The target is a GAF domain-containing protein from Mycobacterium.

Target sequence: MSWCTVLRSSGGELHRLAGSPGAPETRANSAPWLPIERAAALDGGADWVPQAWRDMDTTMVAAPLGDTHTAVVLGRPGPEFRPSEVARLGYLAGIVATMLR

Starting nanobody, numbered sequentially rather than by an antibody scheme: EVQLVESGGGLVQPGGSLRLSCAASGRLSSFAITAWFRQAPGQEREFVAGIKRRRDKTLYADSVRGRFTNSRDNSKNTLYLQMNSLRAEDTAVYYCAAAYNYYADDSPKLGSFSYWGQGTLVTVSS

Here is the predicted structure of the unmutated complex.
Amino acid sequence: MSWCTVLRSSGGELHRLAGSPGAPETRANSAPWLPIERAAALDGGADWVPQAWRDMDTTMVAAPLGDTHTAVVLGRPGPEFRPSEVARLGYLAGIVATMLR
Amino acid sequence: EVQLVESGGGLVQPGGSLRLSCAASGRLSSFAITAWFRQAPGQEREFVAGIKRRRDKTLYADSVRGRFTNSRDNSKNTLYLQMNSLRAEDTAVYYCAAAYNYYADDSPKLGSFSYWGQGTLVTVSS
Repeated sequence: MSWCTVLRSSGGELHRLAGSPGAPETRANSAPWLPIERAAALDGGADWVPQAWRDMDTTMVAAPLGDTHTAVVLGRPGPEFRPSEVARLGYLAGIVATMLR
Repeated sequence: EVQLVESGGGLVQPGGSLRLSCAASGRLSSFAITAWFRQAPGQEREFVAGIKRRRDKTLYADSVRGRFTNSRDNSKNTLYLQMNSLRAEDTAVYYCAAAYNYYADDSPKLGSFSYWGQGTLVTVSS
């Protein structure tokens, strides 16, 4: 199942600002890929990933949302995101951030 | 704080071999990609070899494919670059690099990497 969440790193803590149903729970843990300057793939099996996310064999992509310490993350089982899909997330996140001003 | 330290550089004759090591202070299994870059005098730093953590996918620049082997040992927290059949044009400072994310193309770029070592010199000369 595909999911979406918005995370913010602040004061050494990671906060979940929003999430779709099915998004993994995020505790105050690490997101070493923050700050993030442009849309990029994340490695869903890396040691920093919460165990619940690793157990789902998830592929992930993230993009900055308004600033580099806040990001939208999409996750899904199955194939890695194509370059065009990563770029699309980046464009959409940029549009959303502009609208939120 | 992540630190990367390269070692193993030196002087070698053409056709010879060297193995470079890169010791990491952080856990290698946390990075999405680790890589080797090199910079010859007067040239831009260029990609040499990389390893994506997912599926252990190895990537090589065309100029080194078949001659260099990139690997990692997570238990020793160390990256290796085995360089065989060395040529004069392989003379450069070699850098280890790492990132927690990656862009989806097959050509890792300098700007994709957040952590760098200070480099180790490899000289291939008669």

Every structure and every verdict on binding here comes from computation, not experiment.

The first step makes the substitution S30W in the binder's CDR1, and the predicted hold on the target is looser. Neither the starting design nor the variant can be placed reliably on the target, so there are no contacts to explain why the bulky tryptophan fares worse than serine. The starting design remains the baseline, the best design so far, on which the next step builds.

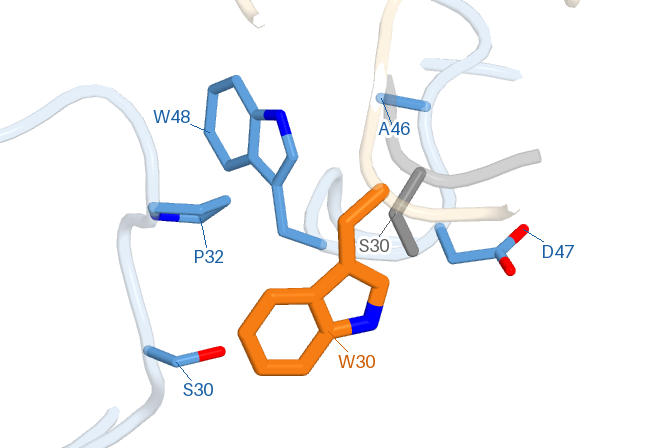
Binder substitution S30W near target P32, D47 and W48, with the old side chain in gray, the new one in orange and target residues in blue. Each close-up shows one of several predicted models, with close polar atoms joined by dashes; the discussion ignores those that don't recur across predictions.

With Y103D in CDR3, the binder is expected to bind better. It now takes up a defined position on the target, although D103 itself makes no consistent contact there. Trading an aromatic ring for a small acid may act indirectly, perhaps through the shape of the loop, but the contacts do not settle this. Y103D enters the baseline.

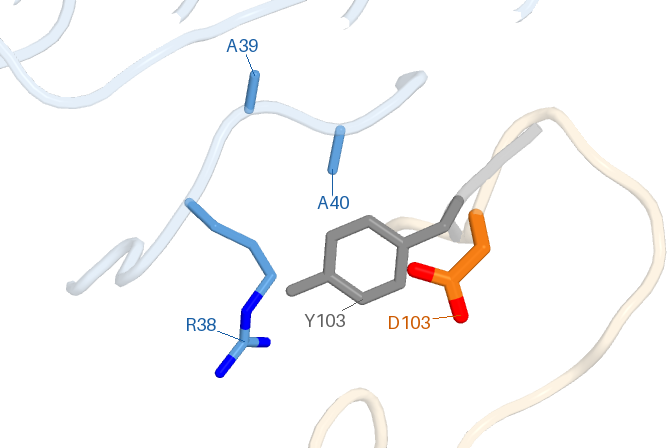
Binder substitution Y103D, shown with target R38, A39 and A40.

Where S30N and A32L are made together in CDR1, predicted affinity falls sharply. In the baseline, the backbone of binder S30 hydrogen-bonds to target W48, and binder A32 just grazes target D43. Both replacements are larger, and the variant has no reliable placement. Crowding is one possibility, but we cannot tell which substitution is responsible. Neither is kept.

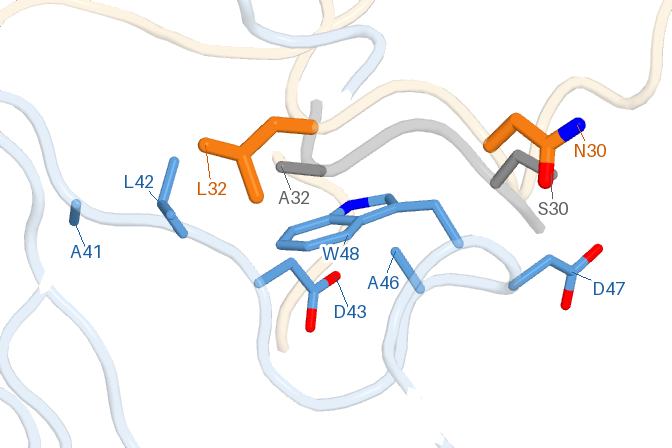
Binder substitutions S30N and A32L, shown with target A41 to D43 and A46 to W48.

The variant carrying K52R in CDR2 and N101A in CDR3 is predicted to bind more strongly. Arginine at binder position 52 keeps the salt bridge that lysine made with target E80. Binder N101 rested against target A40, whereas A101 lightly brushes target W33, A40, A41 and L42. A methyl group may suit that nonpolar patch better than an amide, and arginine's broad charged tip may pair better with glutamate, but the two effects are not separated. Both substitutions join the baseline, despite the loss of a hydrogen bond from binder Y102 to target E80.

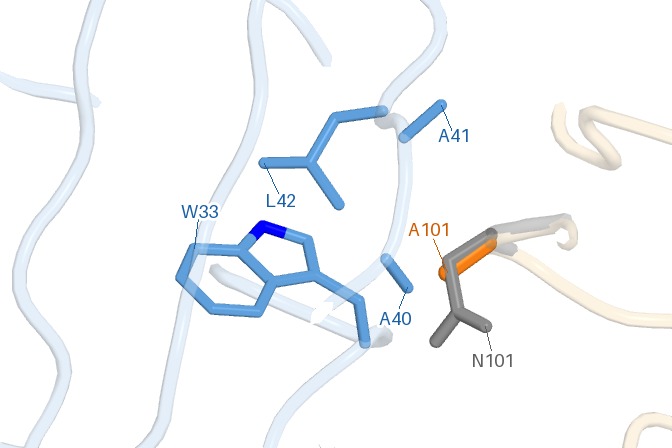
Binder substitution N101A, shown with target W33, A40, A41 and L42.

The next step combines S30D, R53K and A104Y, one in each CDR, and the modelled hold is far looser. Beforehand, binder S30 hydrogen-bonds to target D47, binder R53 lies against target D43 and G45 with a salt bridge to the former, and binder A104 sits on target P83 and V86. Afterwards, no dependable arrangement emerges. An aspartate could repel target D47, lysine could fit less well than arginine, and tyrosine could be too large for its site. Any of these might contribute, and all three are dropped.

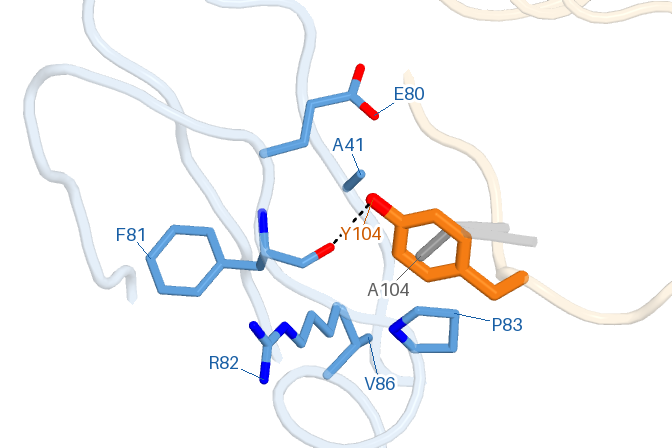
Binder substitution A104Y, shown with target A41, E80 to P83 and V86.

With A104L alone, the binder is expected to bind about as well as the baseline. Leucine keeps alanine's contacts with target P83 and V86 and reaches further, to target A41 and F81. Meanwhile, the salt bridge between binder R52 and target E80 disappears. The extra nonpolar packing and the lost charge pair may roughly cancel, so added contact need not mean a net gain. The baseline is unchanged.

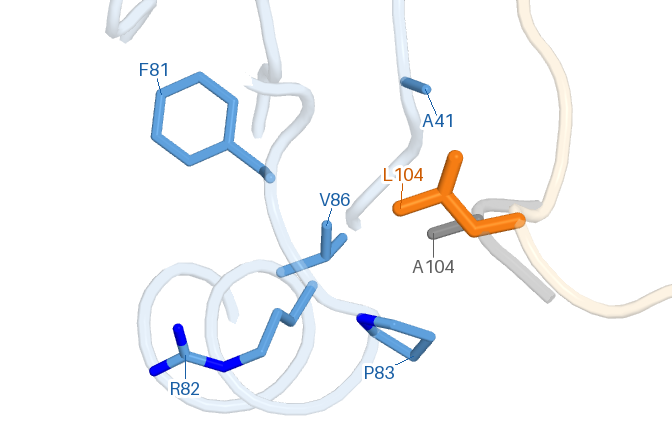
Binder substitution A104L, shown with target A41, F81, P83 and V86.

Where Y100F is made in CDR3, computed affinity is essentially preserved. Both rings lie against target P32 and W33, and phenylalanine also meets target W48. The substitution removes only a hydroxyl group, which suggests that the hydroxyl contributes little on this nonpolar surface. The baseline retains Y100.

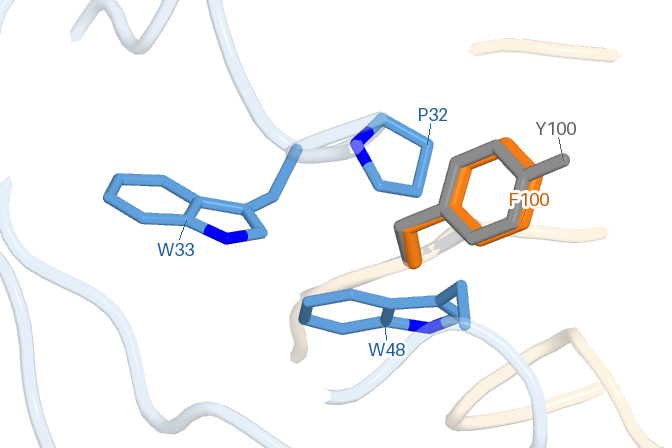
Binder substitution Y100F, shown with target P32, W33 and W48.

The Y102P variant is predicted to bind much less strongly. Binder Y102, in CDR3, rests on target A41, and their backbones share a hydrogen bond. With proline, the binder no longer finds a settled position. Proline lacks a backbone amide hydrogen and restricts the chain's shape, so it plausibly disrupts this pairing. Tyrosine stays.

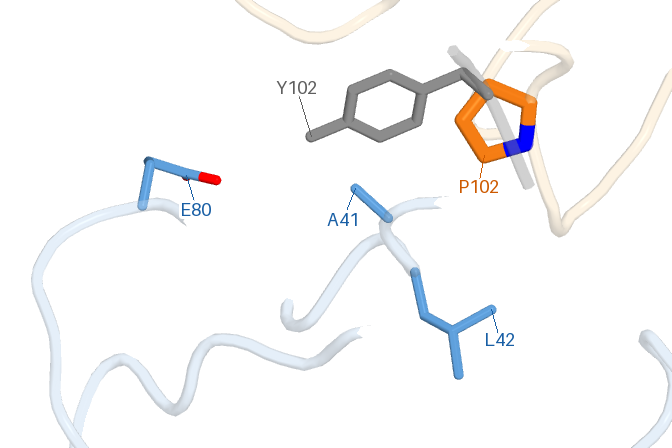
Binder substitution Y102P, shown with target A41, L42 and E80.

The substitution Y100P gives a looser predicted hold. Proline still contacts target P32 and W33, as tyrosine did, and binder R53 even gains a hydrogen bond to the backbone of target G45. The contacts alone therefore do not explain the decline. Since phenylalanine is tolerated here, a reasonable inference is that an aromatic ring covers the patch better, or that proline strains CDR3. The substitution is set aside.

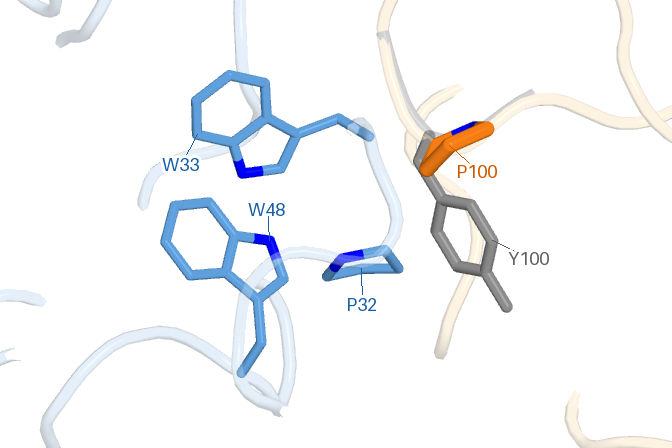
Binder substitution Y100P, shown with target P32, W33 and W48.

With S29R and A32F in CDR1 and A104L in CDR3, the binder is expected to bind better. Binder S29 offered target D47 a hydrogen bond, whereas R29 lies along that aspartate, forms a salt bridge with it and pairs with it backbone to backbone. Binder A32 only skimmed target D43, whereas F32 spreads over target A41, L42 and D43. At binder position 104, contact shifts from target P83 and V86 to target A41, E80 and F81.

There are costs: binder R54 loses a salt bridge to target D57, and binder Y102 stops packing against target A41. Because A104L made little difference alone, the CDR1 substitutions are the likelier source of the gain, though leucine may behave differently in their company. All three pass into the baseline.

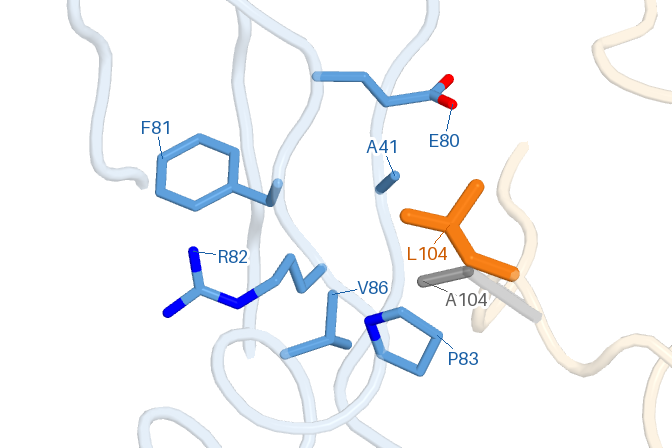
Binder substitution A104L, shown with target A41, E80 to P83 and V86.

Where G111K is made in CDR3, predicted affinity climbs. The binder's backbone at this position keeps its hydrogen bond to target R38, and lysine adds packing against that arginine. Both side chains are positive, but both have hydrocarbon stems that can touch while the charges point apart. That contact, or a less flexible loop once glycine is gone, may explain the gain. G111K is carried forward.

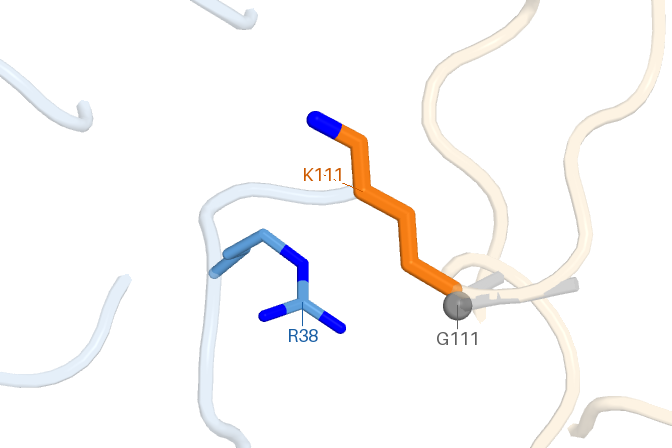
Binder substitution G111K, shown with target R38.

The variant with S30K and A101V is predicted to bind far less strongly. In the baseline, binder S30 nestles against target W48 and hydrogen-bonds to its backbone, while binder A101 is in glancing contact with target W33, A40, A41 and L42. The variant cannot be positioned with confidence. Light contact does not necessarily mean spare room: branched valine may crowd its patch, or long lysine may not fit where serine did. This step cannot distinguish them, and both are discarded.

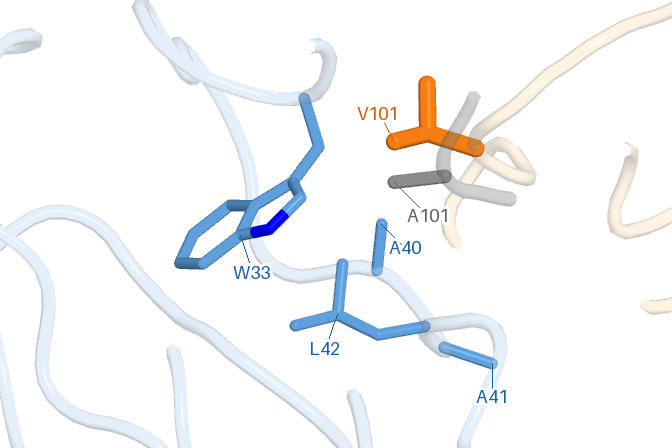
Binder substitution A101V, shown with target W33, A40, A41 and L42.

Next come R27E in CDR1 and Y100E in CDR3, and the modelled hold is much looser. Binder R27 had formed a salt bridge with target D47, and binder Y100 had covered target P32 and W33. With the glutamates, the model offers no trustworthy arrangement. One turns a charge attraction into a likely repulsion, and the other puts a charge on a nonpolar surface. Either could be costly, and the baseline stands.

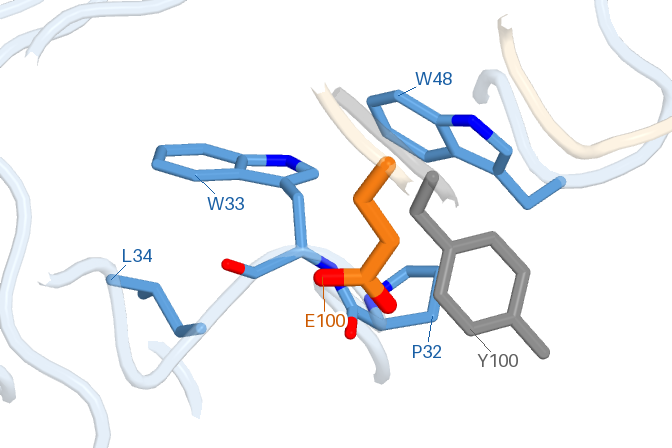
Binder substitution Y100E, with the variant overlaid on the earlier design's pose, shown with target P32, W33, L34 and W48.

With R29N, F32N and Y102W in place, the binder is expected to bind worse. Binder N29 keeps the backbone pairing with target D47 but gives up arginine's salt bridge and packing. Binder N32 hydrogen-bonds to the backbone of target A41 and still touches target D43, but lacks the ring's packing against target A41 and L42. Binder W102 preserves the backbone bond to target A41, while binder S30 no longer rests on target W48. The new hydrogen bond apparently does not repay these losses, although no single substitution can be blamed. None is retained.

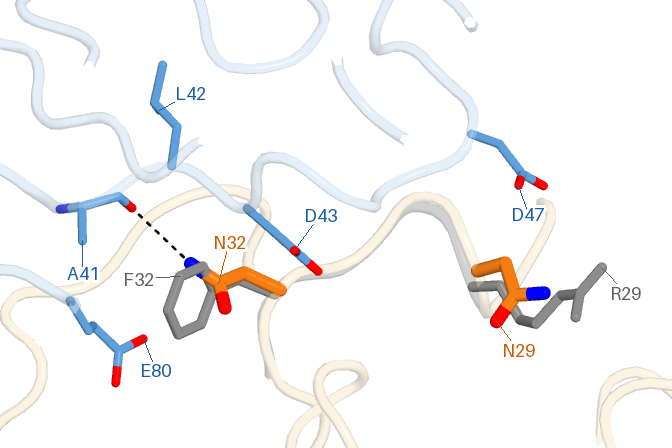
Binder substitutions F32N and R29N, shown with target A41, L42, D43, D47 and E80.

Where R52N is made in CDR2, computed affinity drops steeply. Binder R52 forms a salt bridge with target E80, and with asparagine the binder has no well-defined position. Lysine and arginine both made this bridge, so the likely requirement is a long, positive side chain, and asparagine is short and neutral. Arginine stays.

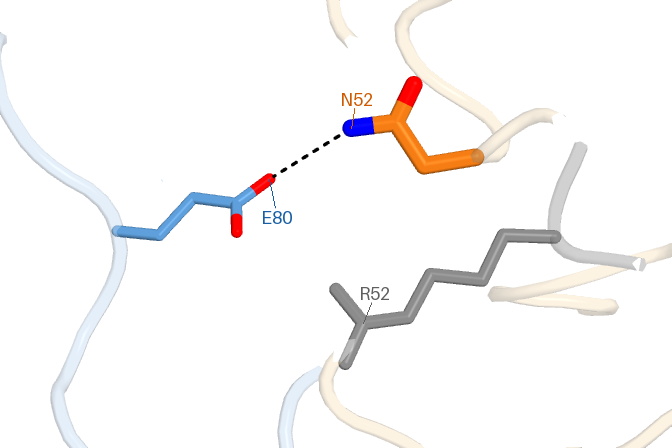
Binder substitution R52N, shown with target E80.

The Y102M variant is predicted to bind less strongly. Methionine keeps the backbone hydrogen bond with target A41, and the differences appear elsewhere. Binder L104 loses its packing against target E80 and F81, binder S30 loses its packing against target W48, and the charge of binder K111 comes close to the like charge of target R38. The tyrosine ring may thus help to seat the surrounding loops. The substitution is not kept.

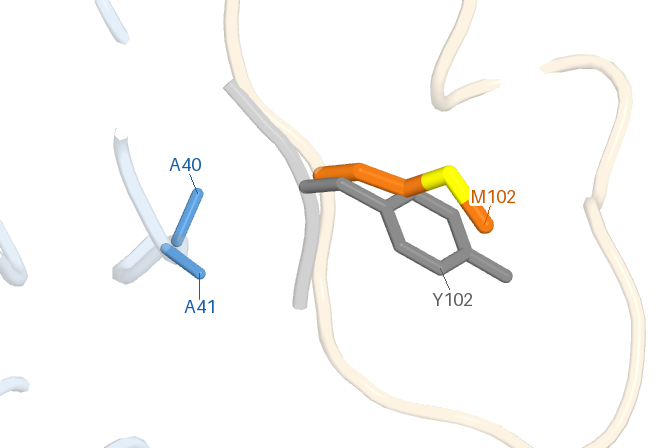
Binder substitution Y102M, shown with target A40 and A41.

The best design overall is the baseline reached with G111K, which carries S29R, A32F, K52R, N101A, Y103D, A104L and G111K. It is predicted to bind far better than the starting nanobody, with moderate confidence in the modelled interface.

Final sequence: EVQLVESGGGLVQPGGSLRLSCAASGRLRSFFITAWFRQAPGQEREFVAGIRRRRDKTLYADSVRGRFTNSRDNSKNTLYLQMNSLRAEDTAVYYCAAAYAYDLDDSPKLKSFSYWGQGTLVTVSS

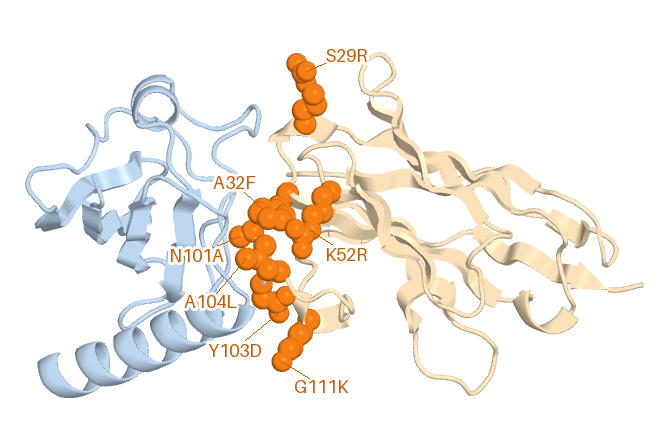
The whole final complex, with the target in pale blue, the binder in pale orange and the side chains that differ from the start as orange spheres.

Against this target, the predictions favor long, positive side chains facing its acidic residues: binder R27 and R29 at target D47, binder R53 at target D43, and binder R52 at target E80. The evidence is clearest at position 52, where the charge was removed with nothing else changed.

They also favor nonpolar cover for the target's loops. That means an aromatic ring at binder position 100 over target P32 and W33, and phenylalanine at binder position 32 across target A41 to D43. Binder L104 fits beside target F81 and P83, though it brought no gain alone. Binder position 102 needs a backbone able to pair with target A41, with tyrosine the best residue tried. Lysine is preferred to glycine at binder position 111, against target R38, and aspartate to tyrosine at binder position 103, despite having no lasting contact.

The predictions argue against proline at binder positions 100 and 102 and against a short, neutral residue at 52. Less firmly, because these substitutions mostly came in combinations, they favor keeping binder S30 and A101 small and keeping acids out of binder positions 27, 30 and 100.